# Substitutions in a nanobody designed against AF_1994

The target was the uncharacterized protein AF_1994 from Archaeoglobus fulgidus.

Target sequence: SVTVGHTTVYYTNVPDAKAEVLAGYLQEEFGFTSDTDILLSMSGNEYEVRIPSSYSSPSEVEESFKVYFALLASRVSEEVFFGSPVKLVLVTHQNDELFAVKNQYSFEKAGRVFVYFKGVDREQAFNLANYLESLVGENYDWDVIFEQSEGVYHVVPFVGINDASELTPEMENSYQSMATELEDVLGGDVVVHLVNFEGYEVAAFEG

Starting nanobody, numbered sequentially rather than by an antibody scheme: QVQLVESGGGLVQPGGSLRLSCAASGRQFSYWHMNWVRQPPGKGLEWVSGISSSGGSTTYADSVEGRFTIIRDNDKKMVYLQMTSLKTEDTAVYYCAKTWGSKTYDYEGQGTQVTVSS

Predicted structure:
Amino acid sequence: SVTVGHTTVYYTNVPDAKAEVLAGYLQEEFGFTSDTDILLSMSGNEYEVRIPSSYSSPSEVEESFKVYFALLASRVSEEVFFGSPVKLVLVTHQNDELFAVKNQYSFEKAGRVFVYFKGVDREQAFNLANYLESLVGENYDWDVIFEQSEGVYHVVPFVGINDASELTPEMENSYQSMATELEDVLGGDVVVHLVNFEGYEVAAFEG
Amino acid sequence: QVQLVESGGGLVQPGGSLRLSCAASGRQFSYWHMNWVRQPPGKGLEWVSGISSSGGSTTYADSVEGRFTIIRDNDKKMVYLQMTSLKTEDTAVYYCAKTWGSKTYDYEGQGTQVTVSS
């Protein structure tokens, strides 16, 4: 096993250095203040990371946590395992499975703008990240999903409003301008989908 | 590194009002279910109030329902506890905490002291 702070990783079929990087990454990410035992294994080409929690059943896991956990899987894949397949499993303290996700996106960033992408190339994801950083500055945390489907680029920023009733005319104008401008940046048709942190869409703007 | 910083406590008379603030850092804040917990003098932690990540669902301990309001602002990464009709039994150190399971609260700050005394 390897320990960083309160995070101990017990591992099989994984190099010592990877287990140590994972321990550090999860200690920083979760900020565990109580000793926490992580199980890490590899089967085939997929890493499995089992993370304990105090949830008692699957129904207790909040939708927003599931959204976060899914994005985390993509970051762990990219930043710890160099893009390798990763399955994150949320478990009870008795190691009973509560919720599992696999990384579904590649990951690119500019400053603190994080772009989780699929079906587009990395250069486009990098161009999107840089464009968004130019709007908000290098110190703004922003998670954005970016994918292409049926010939349309879908840009999905997570936003701090709960539903459409919280949209102001200023916000509508800003996101409409963004959608229009992104068509030039990305070279195609764009829809910007605003989602809240539970993953529900609150508005959409066609470029 | 400390990710949660509480403030806004003080000395107040019974029946008074006070607003506590919690400043958070880190991108994961907006995904967290957040809570206020308190520690009365010589006692253990007791849960006070919780709020969902989006702010759409709020919950309160029976002892504070109707008097306290929990609010969050995800853009500013803030959680607030608006307290009214304060009683001497509300005297405690108040902490904001993220939920890490149904019965576990992670808090990292020093807390903020609320003293209700005539």

All structures and changes in binding were predicted by computer, and none was measured experimentally.

## Design 1

Changing binder Ser53 to Leu and Trp100 to His left predicted affinity about the same, so the starting nanobody remained the baseline. Leu53 traded a hydrogen bond to target Ser64 for packing against Ser64, Phe197 and Glu198. Trp100 had rested on a largely hydrophobic patch including target Phe30, Phe32 and Phe65, whereas His100, in a shifted pose, hydrogen-bonded to the backbone of target Ser54 and Tyr55. Gains and losses may have cancelled.

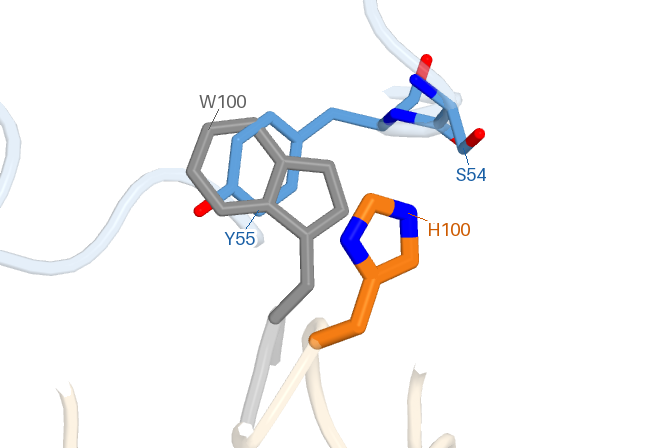
Trp100 to His beside target Ser54 and Tyr55, with the old binder laid onto the new pose (old side chain gray, new orange, target blue). Only one of the repeated predictions is pictured each time, with dashes for its possible hydrogen bonds; the discussion ignores those that don't recur across predictions.

## Design 2

With binder Arg27 changed to Asn, the design ranked far worse and was discarded. Arg27 had formed salt bridges with target Asp141 and Asp143, lain against Phe114 and hydrogen-bonded to the Arg112 backbone. The variant could not be placed reliably, but a short, neutral amide probably could not replace a long, positive side chain at this acidic site.

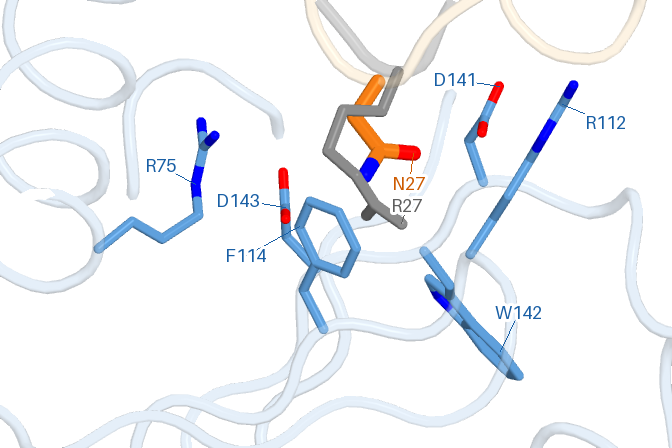
Arg27 to Asn, with target Arg112, Phe114, Asp141 and Asp143.

## Design 3

Substituting binder Lys98 to Arg and Tyr105 to Phe increased predicted affinity slightly, giving a new baseline. Arg98 kept lysine's hydrogen bond to the target Phe30 backbone, and neither residue at 105 touched the target consistently. Elsewhere, binder Gln28 gained packing against target Glu29, and binder Asp106 a hydrogen bond to target Thr33. The benefit may have been indirect and could not be assigned to either substitution.

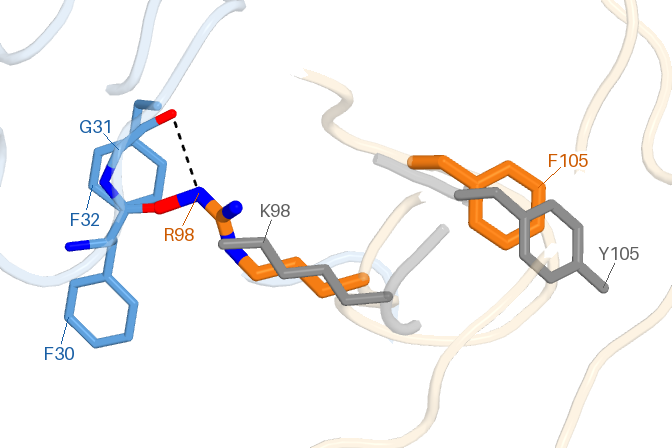
Lys98 to Arg and Tyr105 to Phe, with target Phe30, Gly31 and Phe32.

## Design 4

Combining Gln28 to Lys, Thr99 to His and Phe105 to Tyr gave a nanobody expected to be a weaker binder, and the baseline stood. Lys28 still lay against target Tyr68 but lost glutamine's hydrogen bonds to the backbone and side chain of target Glu29. His99 only grazed the target, and Tyr105 made no lasting contact. The loss at Glu29 was a plausible cause, although it was not tested alone.

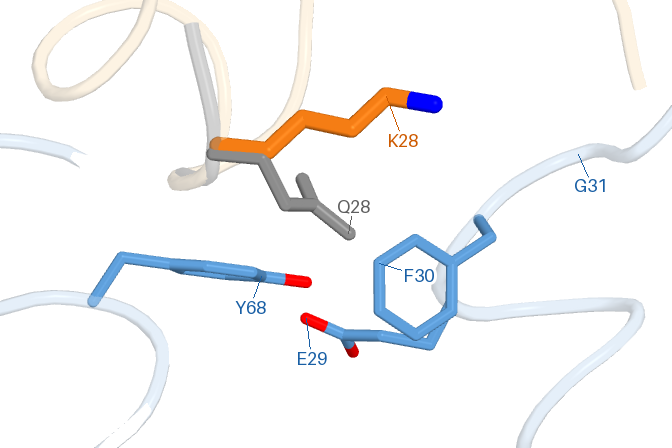
Gln28 to Lys, with target Glu29, Phe30, Gly31 and Tyr68.

## Design 5

The binder carrying Lys103 to Gly, Thr104 to Ser and Phe105 to Tyr ranked slightly better and became the baseline. Where Thr104 had packed against target Ser54, the smaller Ser104 hydrogen-bonded to it. Positions 103 and 105 had no stable contacts before or after, and binder Asp106 lost its bond to target Thr33. The new hydrogen bond may have helped, but this comparison did not separate the substitutions.

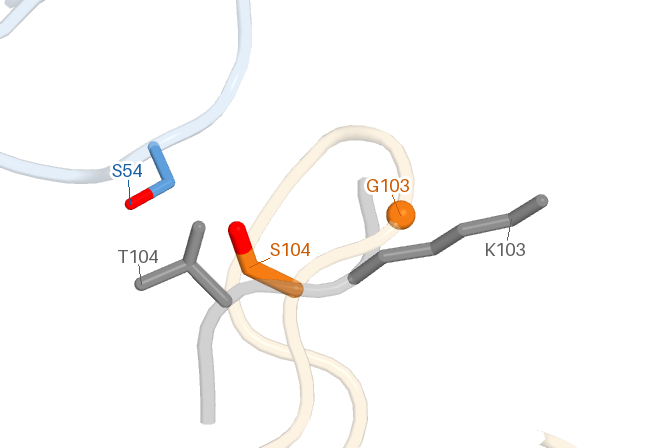
Thr104 to Ser and Lys103 to Gly, with target Ser54.

## Design 6

Changing binder Thr99 to Gln made no appreciable difference to the ranking and was not kept. Both residues only brushed target Tyr55 and Glu62. Other contacts were gained and lost, but the longer side chain apparently found nothing useful to engage.

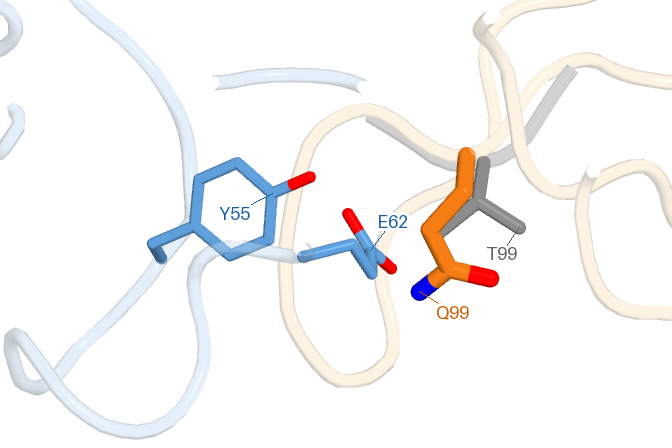
Thr99 to Gln, with target Tyr55 and Glu62.

## Design 7

After binder Tyr31 to Gln and Ser102 to Thr, predicted affinity decreased sharply, and neither was retained. Tyr31 had packed against target Val67, Tyr68, Leu71 and Phe197 while hydrogen-bonding to Asp143. Binder Ser102 had made hydrogen bonds with target Ser54, Ser56 and Glu60. Losing the aromatic ring could have left a hydrophobic surface uncovered, and threonine's extra methyl could have crowded the polar network. With no trustworthy pose for the variant, either explanation remained possible.

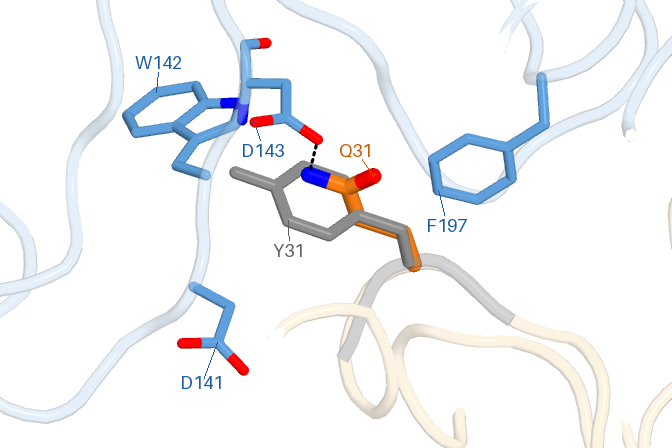
Tyr31 to Gln near target Asp141, Trp142, Asp143 and Phe197, with the old binder laid onto the new pose.

## Design 8

Reverting binder Ser104 to Thr ranked worse, so the baseline kept serine. The hydrogen bond to target Ser54 gave way to packing. Binder Ser102 also lost bonds to target Ser54 and Glu60, and binder Trp100 lost contact with target Phe65. The branched side chain seemed to disturb the loop in this background, suggesting that serine had contributed to Design 5.

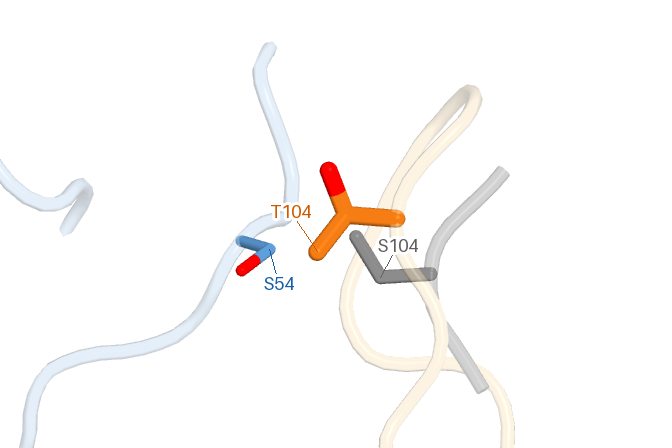
Ser104 to Thr, with target Ser54.

## Design 9

Pairing binder Ser30 to Tyr with Ser104 to Thr increased predicted affinity, and both entered the baseline. Ser30 had touched only target Phe197. Tyr30 kept that contact, packed against target Asp141 and hydrogen-bonded to its backbone, while binder Thr104 again exchanged a hydrogen bond for packing. Because Thr104 alone had ranked worse, the gain could be credited to Tyr30, probably through the reach of its ring and hydroxyl.

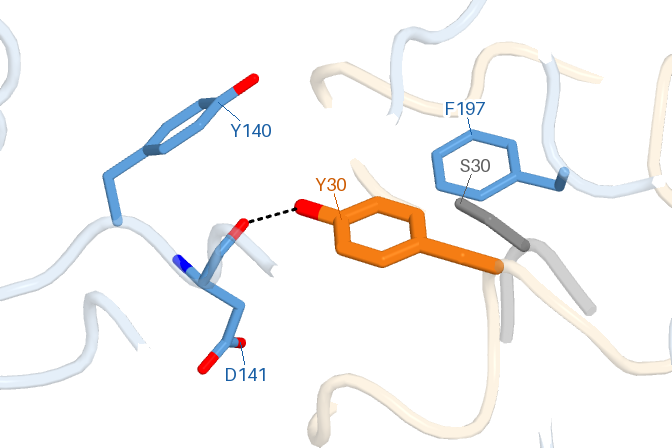
Ser30 to Tyr, with target Tyr140, Asp141 and Phe197.

## Design 10

Together, binder Asn35 to Ser, Gly103 to Lys and Asp106 to Gln ranked level with the baseline and were set aside. Positions 35 and 103 had no persistent contacts in either form, and Gln106 lost aspartate's marginal contact with target Thr33. Binder Trp100 exchanged target Phe30 and Phe32 for Ser54 and Tyr55, and binder Arg98 lost its bond to the target backbone, with little net effect.

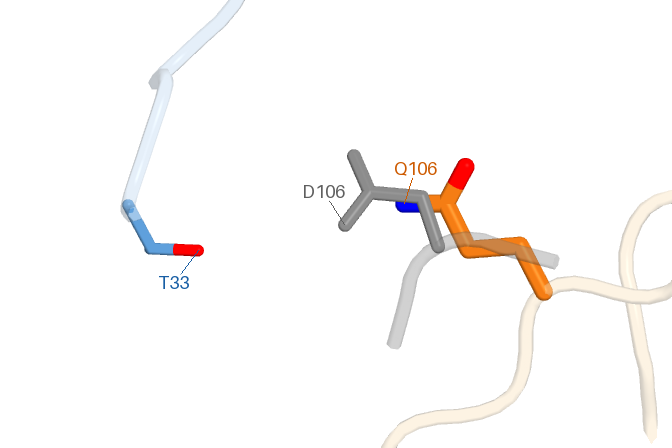
Asp106 to Gln, with target Thr33.

## Design 11

With Trp32 to Tyr, Thr99 to His and Gly103 to Lys, the nanobody was expected to be a weaker binder and was dropped. Trp32 had spanned target Phe30, Phe65 and Tyr68, but the smaller Tyr32 reached only Phe65. His99 leaned on target Tyr55, Lys103 found no regular partner, and binder Trp100 and Ser102 lost contacts. Reduced aromatic packing or a disturbed loop could have been responsible.

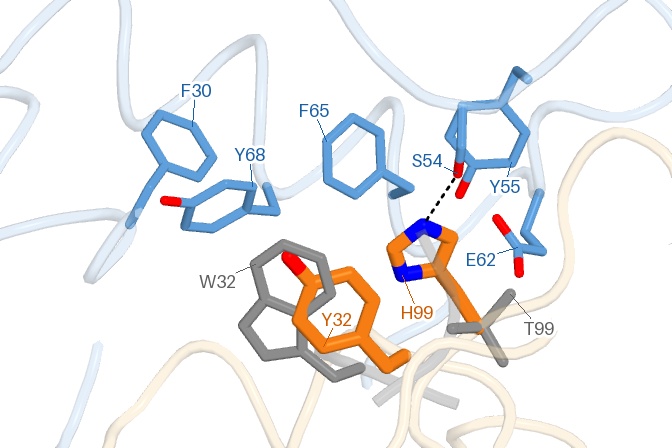
Trp32 to Tyr and Thr99 to His, with target Phe30, Tyr55, Phe65 and Tyr68.

## Design 12

Binder Trp32 to Tyr, Ser57 to Tyr and Gly103 to Lys left predicted affinity essentially unchanged, and the baseline stayed. Tyr32 again retained only target Phe65, while positions 57 and 103 made no sustained contacts. Binder Ser53 and Ser54, however, gained hydrogen bonds to target Glu198, which may have offset the lost packing.

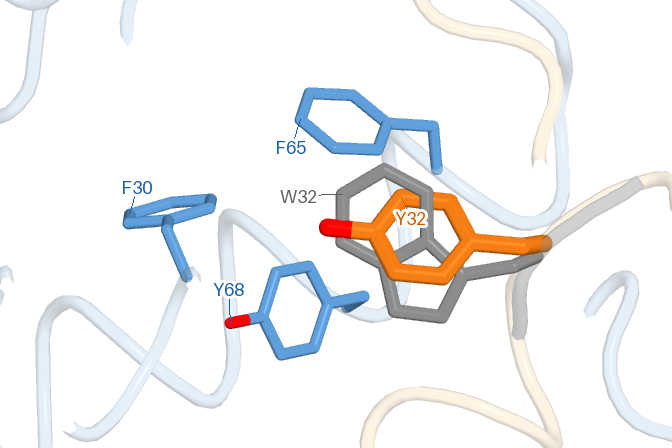
Trp32 to Tyr, with target Phe30, Phe65 and Tyr68.

## Design 13

On its own, binder Asp106 to Gln ranked better and was carried forward. Aspartate had only skimmed target Thr33, whereas glutamine hydrogen-bonded to the backbone of target Phe30 and Gly31. Glutamine is longer and, unlike charged aspartate, can donate hydrogen bonds, which probably suited this stretch of backbone. These bonds were absent in Design 10, suggesting that Ser35, Lys103 or both had masked the benefit there.

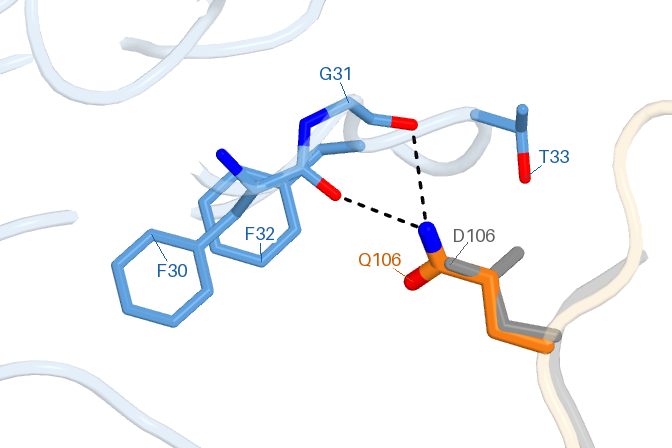
Asp106 to Gln, with target Phe30, Gly31, Phe32 and Thr33.

## Design 14

When binder Trp32 to Tyr, Gly103 to Lys and Tyr105 to Phe were combined, predicted affinity decreased, and none was adopted. In this baseline Trp32 no longer held a stable target contact, yet Tyr32 touched target Phe65. Positions 103 and 105 remained unengaged, so the contacts did not explain the decline.

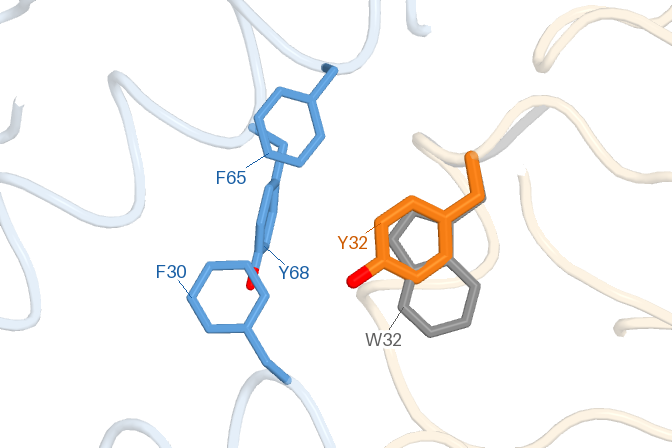
Trp32 to Tyr, with target Phe30, Phe65 and Tyr68.

## Design 15

Changing Arg27 to Ile gave a nanobody expected to be a much weaker binder, so arginine stayed. Ile27 packed against target Phe114, Asp141, Trp142 and Asp143 but could form neither the salt bridges nor the hydrogen bond to target Arg112. Binder Tyr30 also lost its bond to target Asp141. Together with Design 2, this suggested that the site needed arginine's charge and reach, which neither a small amide nor hydrophobic packing replaced.

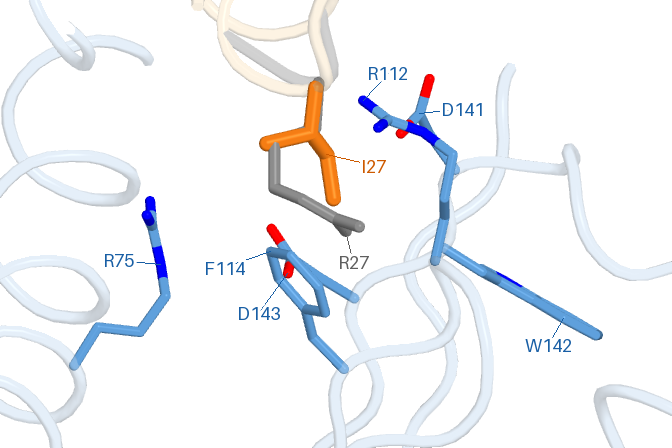
Arg27 to Ile, with target Arg112, Phe114, Asp141, Trp142 and Asp143.

## Design 16

The substitution of binder Arg98 to Ile ranked worse and was rejected. Isoleucine lost the hydrogen bond to the target Phe30 backbone and made no lasting contact in its place. Binder Trp32 regained aromatic packing, but binder Tyr30 lost its hold on target Asp141. Both lysine and arginine had supplied the bond to Phe30, so position 98 appeared to favor a long hydrogen-bond donor.

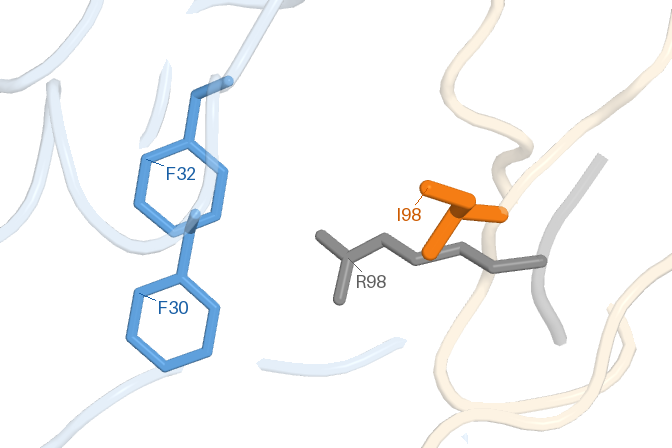
Arg98 to Ile, with target Phe30 and Phe32.

## What the target wants from a binder

Design 13 was the best overall, ranking far better than the start, with a confidently predicted interface. Its net substitutions were Ser30 to Tyr, Lys98 to Arg, Lys103 to Gly and Asp106 to Gln.

Final sequence: QVQLVESGGGLVQPGGSLRLSCAASGRQFYYWHMNWVRQPPGKGLEWVSGISSSGGSTTYADSVEGRFTIIRDNDKKMVYLQMTSLKTEDTAVYYCARTWGSGTYQYEGQGTQVTVSS

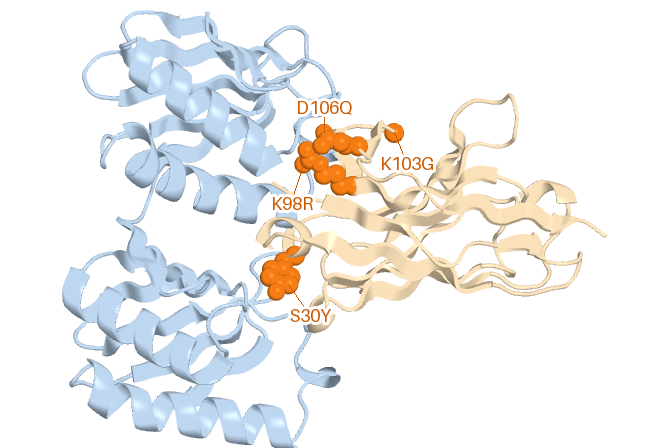
The final complex, with the target pale blue, the binder pale orange and side chains that differ from the start as orange spheres.

The predictions most clearly favored arginine at binder position 27, facing target Asp141 and Asp143. They also favored tyrosine at 30, bridging target Asp141 and Phe197, and long hydrogen-bond donors at 98 and 106, reaching the backbone around target Phe30. Binder Tyr31 on its hydrophobic patch and the hydrogen-bonding Gln28 and Ser102 appeared worth preserving, although each was changed only in combination. Binder Trp100 covered an aromatic patch, but a design containing histidine there ranked similarly. At binder position 104, serine beat threonine in the only direct comparison, though it was never tried alongside Tyr30.

The predictions argued against neutral replacements for binder Arg27 and a branched hydrophobic residue at 98. Combinations containing binder Tyr32, His99 or a restored Lys103 never improved on the baseline, although none of those substitutions was tested alone.